Q: The target is a YjzC family protein from Planctomycetia, possibly a single domain of it: MSTSTQVRIHTGQPCPASGIYRFDGYLDGTIYPSPLPGEREVALSRPNIAPPIRSANKGCFWLLVRPS

The starting binder is a nanobody, numbered sequentially along its chain: QVQLVESGGGLVQAGDSLRLSCAASGRTSSIILDGWFRQALGKEREFVAVIMWSGGSKYYTDSVKGRFTISRDNAKNTVYLQMNSLKPEDTAVYYCARFVADDGYQSHPGALRTYWGQGTQVTVSS

Predicted complex (target, then binder):
Amino acid sequence: MSTSTQVRIHTGQPCPASGIYRFDGYLDGTIYPSPLPGEREVALSRPNIAPPIRSANKGCFWLLVRPS
Amino acid sequence: QVQLVESGGGLVQAGDSLRLSCAASGRTSSIILDGWFRQALGKEREFVAVIMWSGGSKYYTDSVKGRFTISRDNAKNTVYLQMNSLKPEDTAVYYCARFVADDGYQSHPGALRTYWGQGTQVTVSS
């Protein structure tokens, strides 16, 4: 059985794989307010912590879109 | 430079409470969040709780919701973890961490620089 290559983490979790992560909704279940354009992706190096969306002052999910 | 010193760990019985403290010193600018993490023997370090510097929003891992409370005393530059109804599964080394903005030349927007404490052991016997 193949495992999924999708990696999804949230604010506060250590990054399990280095790469570029994309905003995937807030932890409170909303998508508002929209992140600023520069906040929609973040580069993370294992095992650094996934950040919040600073303009919204809210924690969020992050989806790995470009492994490095 | 940021220094973090944890205290308050120990050996307790299931059902007991402990309060962990994390005294921070050094640079105080650009702080984004503080947090508590734990590492049980043979396991990877896992997220327990974080508190946002601005506004004080708190996020917890599911297994501790309703039992643990993170808080901050800005006057003492100290972050706390109140741990109630402790279970043997909570046994771990608990680490305090401070996350600051890493807005350097080569940093991606939103990148964080992390400072870790040395850890304090919490052991919960049945």
């Amino acid at each position: 059985m193949s495992t999924s290559t999708q990696v999804r983490i949230h604010t506060g979790q250590p990054c399990p794989a280095s790469g570029i992560y994309r905003f995937d909704g807030y932890l409170d279940g909303t998508i508002y307010p929209s992140p600023l354009p520069g906040e929609r992706e973040v580069a993370l190096s294992r095992p650094n912590i996934a950040p919040p969306i600073r303009s919204a002052n809210k924690g969020c999910f992050w989806l790995l879109v470009r492994p490095s | 430079q940021v220094q973090l010193v944890e205290s308050g760990g120990g050996l307790v019985q299931a059902g007991d409470s402990l309060r962990l403290s994390c005294a921070a010193s050094g640079r105080t600018s650009s702080i984004i969040l503080d947090g508590w993490f734990r590492q049980a023997l043979g396991k990877e370090r896992e997220f327990v709780a974080v508190i946002m510097w601005s506004g004080g929003s708190k996020y917890y891992t599911d297994s501790v919701k309703g039992r643990f409370t993170i808080s901050r005393d800005n006057a003492k530059n100290t972050v706390y973890l109140q741990m109630n109804s402790l279970k043997p599964e909570d046994t771990a080394v608990y680490y305090c961490a401070r996350f600051v903005a890493d807005d350097g030349y080569q940093s991606h927007p939103g990148a964080l620089r992390t400072y870790w404490g040395q850890g304090t052991q919490v052991t919960v016997s049945s």

Where do they meet?

A: The nanobody covers a target loop carrying Ile49, Pro51 and Pro52, along with nearby Arg54 and the stretch from Gly38 to Ala43. All three CDRs contribute, as do framework residues Phe37 and Phe47. Every structure and binding effect here is computed, not measured.

Q: Do His108Arg and Leu112Phe, both in CDR3, increase binding, decrease it or leave it unchanged?

A: They decrease it, by prediction. His108 lies against target Glu41, Val42 and Ala43, and Leu112 against Pro51. The candidate cannot be placed reliably, so either larger side chain could be responsible.

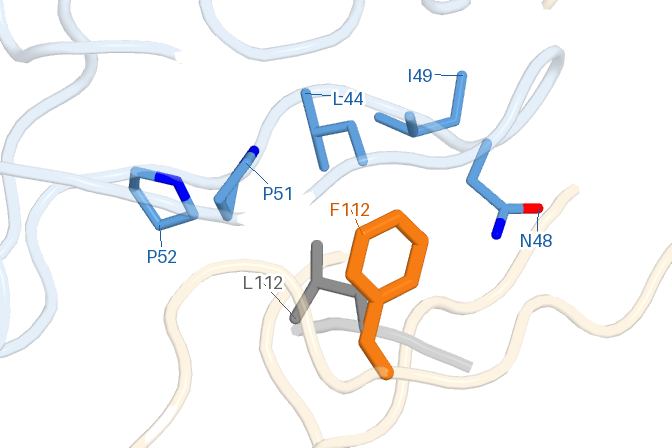
Leu112Phe is overlaid on the earlier pose near target Ile49 and Pro51, with the old side chain gray, the new one orange and target residues blue. Throughout, dashed lines are the polar contacts of just the one model drawn; the text goes by what most predictions agree on, which may be fewer bonds.

Q: Can I order Gly55Tyr without losing binding?

A: No, predicted binding drops. This CDR2 glycine only grazes target Asn57, and the candidate has no dependable pose. The loop may need glycine's flexibility or small size.

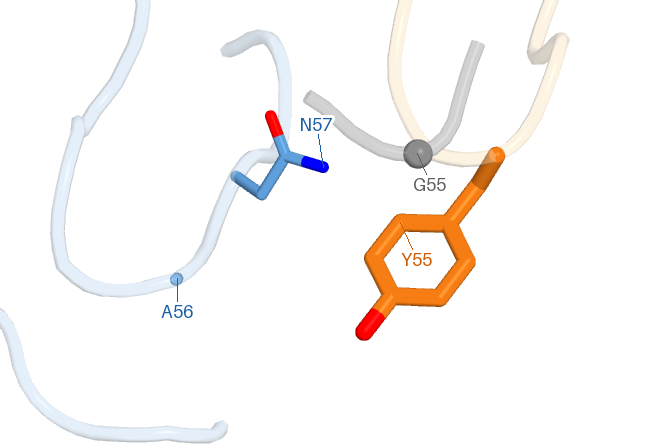
Gly55Tyr is shown beside target Ala56 and Asn57.

Q: With Ser54Tyr, Gly110His and Ala111Leu, would the binder hold on more firmly?

A: No, about as firmly, in the model. In CDR2, Tyr54 keeps serine's backbone hydrogen bond to target Asn57. In CDR3, His110 turns glancing contacts into packing on target Glu39, Val42, Pro51 and Trp62, while Leu111 finds no lasting partner. The extra contacts bring no net gain, and the incumbent stays.

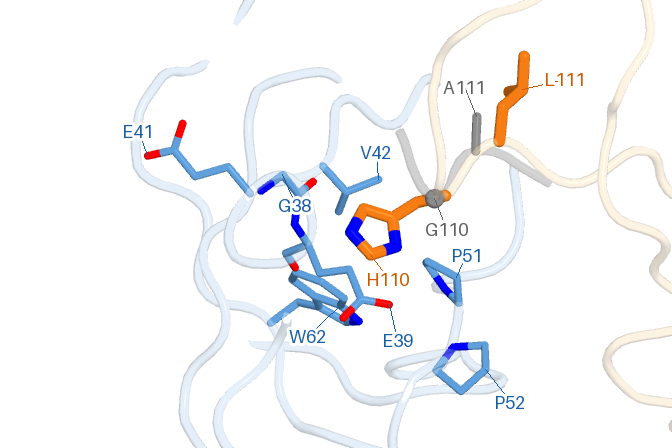
Gly110His and Ala111Leu appear with target Glu39, Val42, Pro51 and Trp62.

Q: How would you classify Val50Ile, Ser54Ala and Gly110Asp?

A: As a predicted decrease. The original residues brush target Gly12, bond to Asn57 and skim Val42, respectively. Aspartate might suit that partly nonpolar neighborhood poorly, but three substitutions and an uncertain pose leave the cause open.

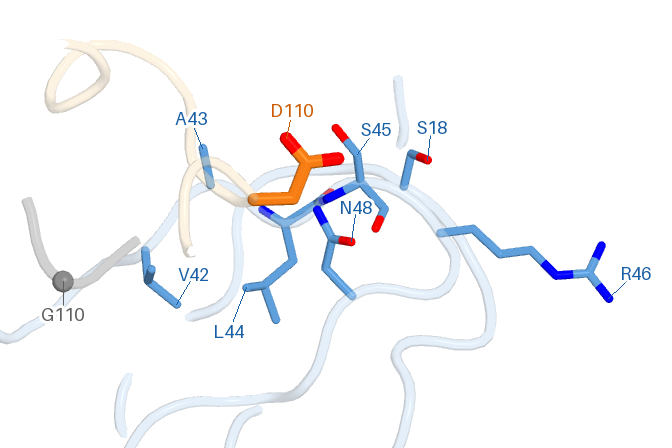
Gly110Asp is overlaid on the earlier pose near target Val42, Ala43 and Leu44.

Q: Is Leu112Asp safe to order?

A: No, binding is expected to fall, and no convincing pose emerges. Leucine rests on target Pro51, a nonpolar ring that probably cannot compensate a carboxylate for leaving water.

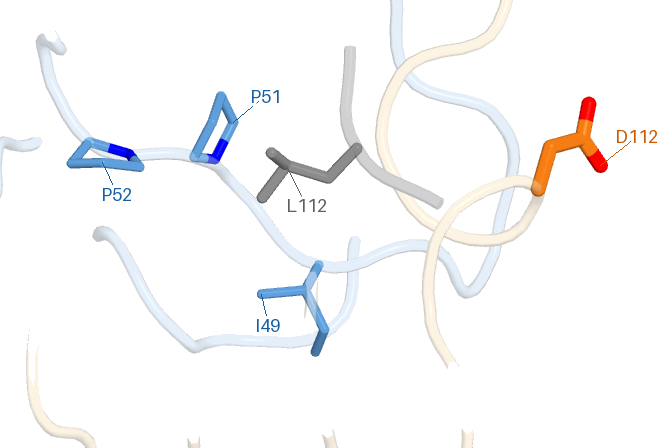
Leu112Asp is overlaid on the earlier pose beside target Ile49, Pro51 and Pro52.

Q: Would Leu33Asn, Asp103Glu and Thr114Lys give a firmer hold?

A: No, a far weaker one is predicted. CDR1's Leu33 covers target Pro52, while in CDR3 Asp103 forms a salt bridge with Arg54 and Thr114 grazes Ile49. Losing nonpolar cover is one plausible cause, but the candidate's placement is too uncertain to tell.

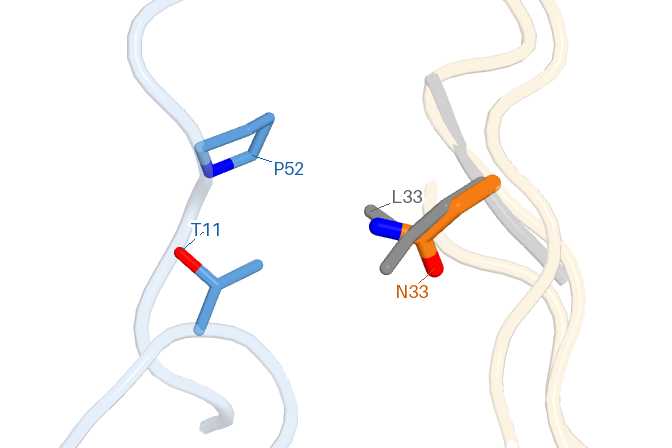
Leu33Asn is overlaid on the earlier pose near target Thr11 and Pro52.

Q: Which way does Leu112Met move binding?

A: Upward, by prediction, making this the incumbent. Methionine keeps leucine's contact with target Pro51 and also reaches Ile49. A flexible nonpolar chain seems to fit here better than a branched or charged one.

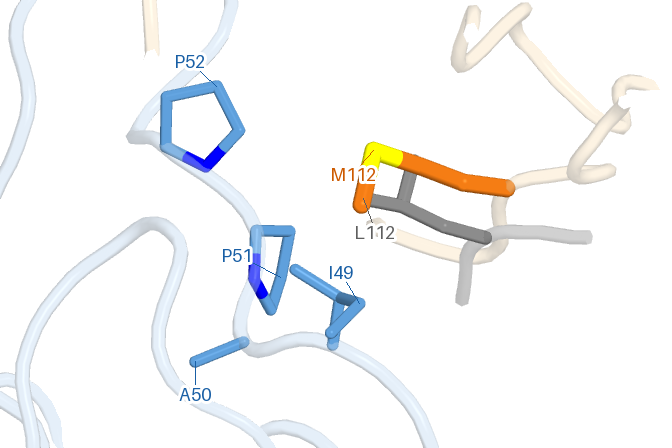
Leu112Met is shown with target Ile49, Ala50, Pro51 and Pro52.

Q: Could I order Ala101Phe and keep binding?

A: No, computed binding falls sharply. This CDR3 alanine only brushes target Arg54. The ring may not fit the loop as currently arranged, though there is no reliable pose to confirm that.

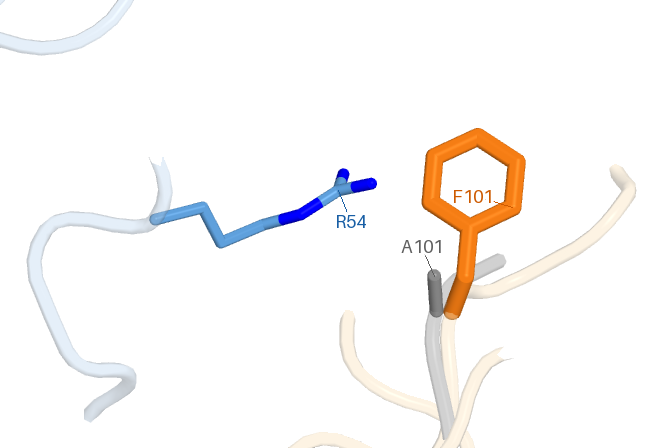
Ala101Phe is overlaid on the earlier pose beside target Arg54.

Q: Would the grip tighten with Met52Leu, Phe99Glu and Gln106Tyr?

A: Yes, greatly in the model, and this becomes the incumbent. In CDR3, Gln106 has no steady partner, whereas tyrosine lies against target Gly38, Glu39 and Arg54 and hydrogen-bonds to the backbone of Pro52 and Arg54. Glu99 keeps phenylalanine's contact with target Ile49 and adds a bond to its backbone. CDR2's Leu52 stays on target Pro52 but trades Asn57 for Lys58. The whole pose shifts, so no single substitution can take the credit.

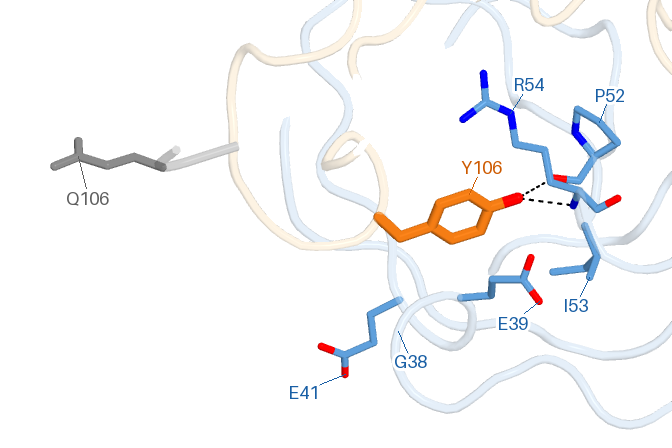
Gln106Tyr appears near target Gly38, Glu39, Pro52 and Arg54, with the old binder overlaid on the new pose.

Q: Does Ser57Pro raise or lower binding?

A: Neither, by prediction. This CDR2 proline sits more closely against target Asn57 than serine does, apparently to little effect. It is not carried forward.

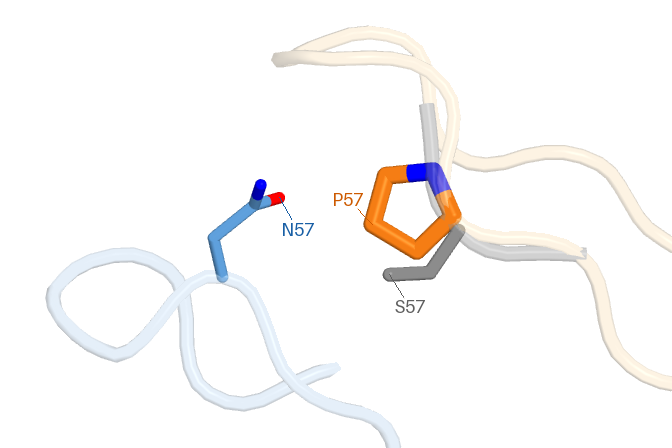
Ser57Pro is shown beside target Asn57.

Q: Can I safely order Ile32Gln, Tyr106Phe and Ser107Tyr?

A: No, expect a large drop. CDR1's residue 32 exchanges packing on target Pro52 for a hydrogen bond to Arg54, and previously idle residue 107 reaches Gly38 and Glu39. Phe106, lacking the hydroxyl, keeps only packing on target Arg54. Its lost hydrogen bonds are a likely cause, though not an isolated one.

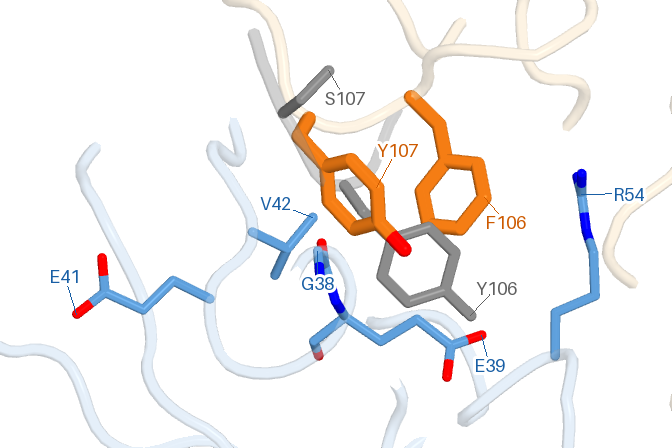
Tyr106Phe and Ser107Tyr appear near target Gly38, Glu39 and Arg54, with the old binder overlaid on the new pose.

Q: Would Ile32Met hold the target more firmly?

A: Yes, the model says so, and it becomes the incumbent. Methionine keeps isoleucine's contact with target Pro52 and extends to Arg54, probably thanks to its longer reach. The binder's Tyr106 also gains a backbone hydrogen bond with target Gly38.

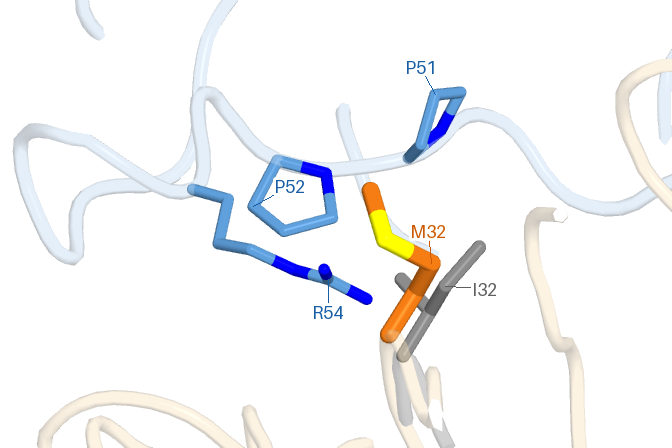
Ile32Met is shown with target Pro51, Pro52 and Arg54.

Q: How do you classify Ala101Phe together with His108Thr?

A: As a predicted increase, giving a new incumbent. Alanine has no steady contact, but Phe101 leans on target Arg54, with a backbone hydrogen bond too, and aromatic rings suit arginine's flat, charged group. Residue 108 only grazes target Ala43 either way, while the binder's Tyr106 gains Pro51 and Trp62. Ala101Phe alone was unfavorable earlier, so the intervening changes or Thr108 may make room for it.

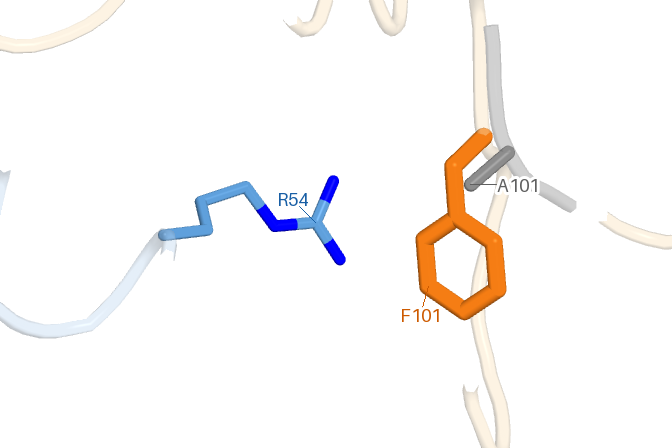
Ala101Phe is shown beside target Arg54.

Q: Can I order Tyr106Glu without risking binding?

A: No, predicted binding drops steeply. Tyrosine nestles among target Glu39, Val42, Pro51 and Trp62 and makes several hydrogen bonds. Glutamate keeps only a backbone bond with target Ala43, and the binder's Phe101, Ser107 and Met112 lose bonds too. The tyrosine appears to both fill this pocket and brace CDR3.

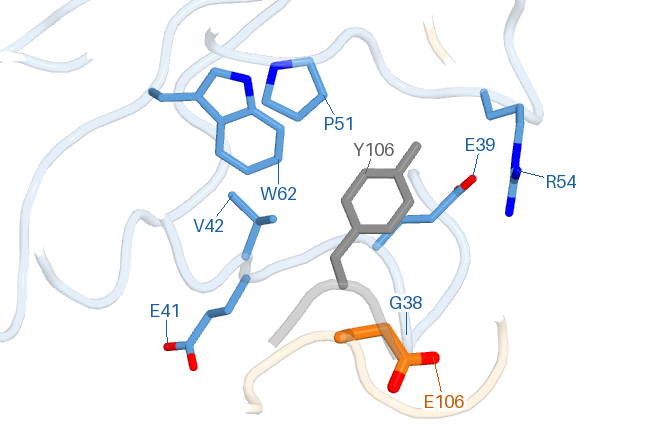
Tyr106Glu appears among target Glu39, Val42, Pro51 and Trp62.

Q: Would Tyr105Phe make the hold firmer?

A: No, the modelled hold is about the same. Either ring at this CDR3 position rests on target Gly38, so the hydroxyl seems dispensable. The incumbent keeps tyrosine.

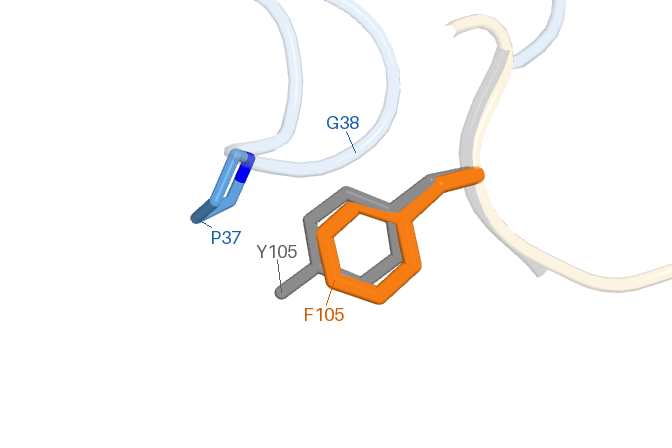
Tyr105Phe is shown with target Pro37 and Gly38.

Q: What is the effect of Pro109Tyr?

A: A large predicted decrease. This CDR3 proline merely skims target Ala43, whereas tyrosine reaches Glu39, Val42, Pro51 and the backbone of Pro52, all partners of the binder's Tyr106. Binder residues 101, 105 and 106 lose contacts, suggesting competition for one pocket, or a loop that needs proline's rigidity.

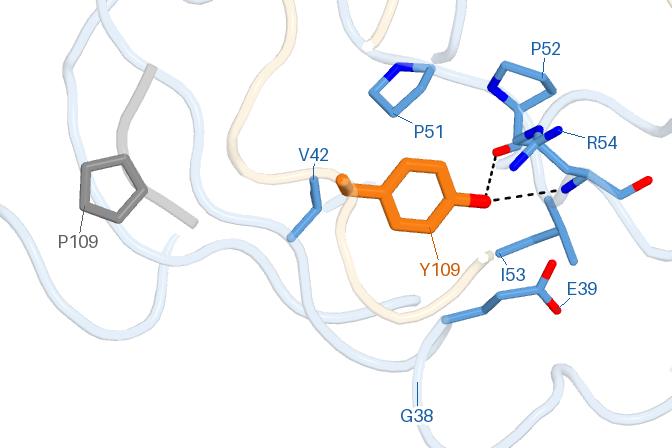
Pro109Tyr appears near target Glu39, Val42, Pro51 and Arg54, with the old binder overlaid on the new pose.

Q: Would binding hold up if I ordered Glu99Leu with Tyr106Gln?

A: No, it is expected to drop. Leu99 adds packing on target Pro51 but gives up the bond to Ile49's backbone. Gln106 bonds to the backbone of target Glu39 and Glu41, yet loses Pro51 and Trp62. The missing ring probably matters, though the two effects cannot be separated.

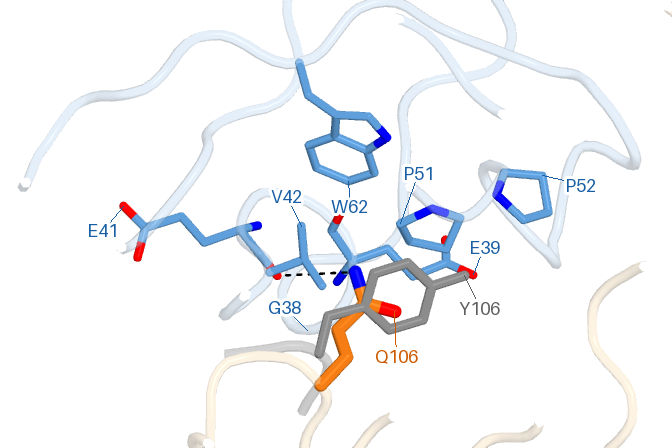
Tyr106Gln is shown among target Glu39, Glu41, Val42 and Trp62.

Q: Would Phe101Gly, Tyr105Glu and Tyr106Arg strengthen the grip?

A: No, the predicted grip is far weaker. Gly101 lets go of target Arg54, Glu105 leaves Gly38, and Arg106 keeps only Val42 and Ala43. Removing three rings together apparently strips away much of CDR3's contact surface.

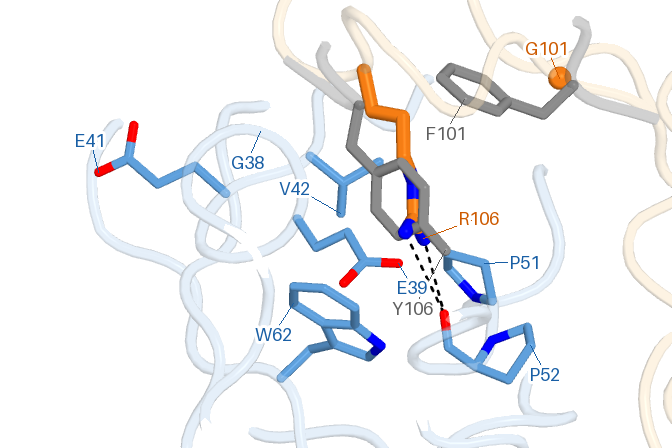
Tyr106Arg and Phe101Gly appear with target Glu39, Val42, Pro51 and Trp62.

Q: Which design comes out best?

A: The one carrying Ile32Met, Met52Leu, Phe99Glu, Ala101Phe, Gln106Tyr, His108Thr and Leu112Met. It is predicted to bind far better than the start, with a confidently modelled interface.

Its sequence is: QVQLVESGGGLVQAGDSLRLSCAASGRTSSIMLDGWFRQALGKEREFVAVILWSGGSKYYTDSVKGRFTISRDNAKNTVYLQMNSLKPEDTAVYYCAREVFDDGYYSTPGAMRTYWGQGTQVTVSS

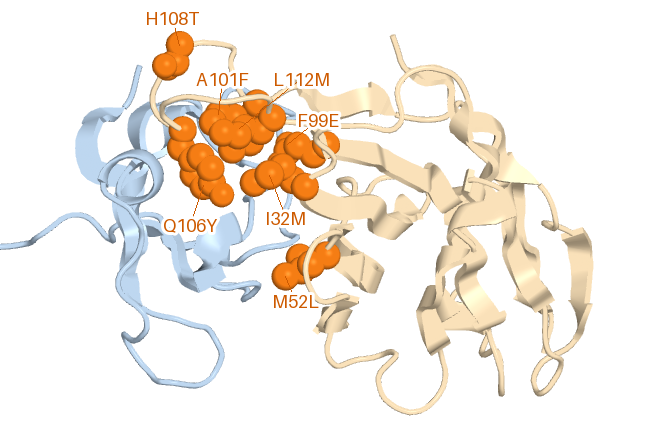
The final complex shows the target in pale blue and the binder in pale orange, with side chains changed from the start as orange spheres.

Q: What does this target want from a binder?

A: The predictions favor tyrosine at binder position 106, filling the pocket of target Glu39, Val42, Pro51 and Trp62 while hydrogen-bonding to nearby backbone. They favor flexible nonpolar methionines at 32 and 112, against target Pro52 and Pro51. Position 105 accepts either tyrosine or phenylalanine.

Glu99, bonding to the backbone of target Ile49, Leu52 on Pro52, and Phe101 on Arg54 are supported only in combination, and Phe101 depends on its surroundings. The binder's unchanged Phe37, Phe47, Tyr59 and Trp116 supply an aromatic rim.

The predictions disfavor replacing Tyr106, putting aspartate at 112, and putting tyrosine at 55 or 109. Added contacts seem to help only when they leave the existing CDR3 anchors in place.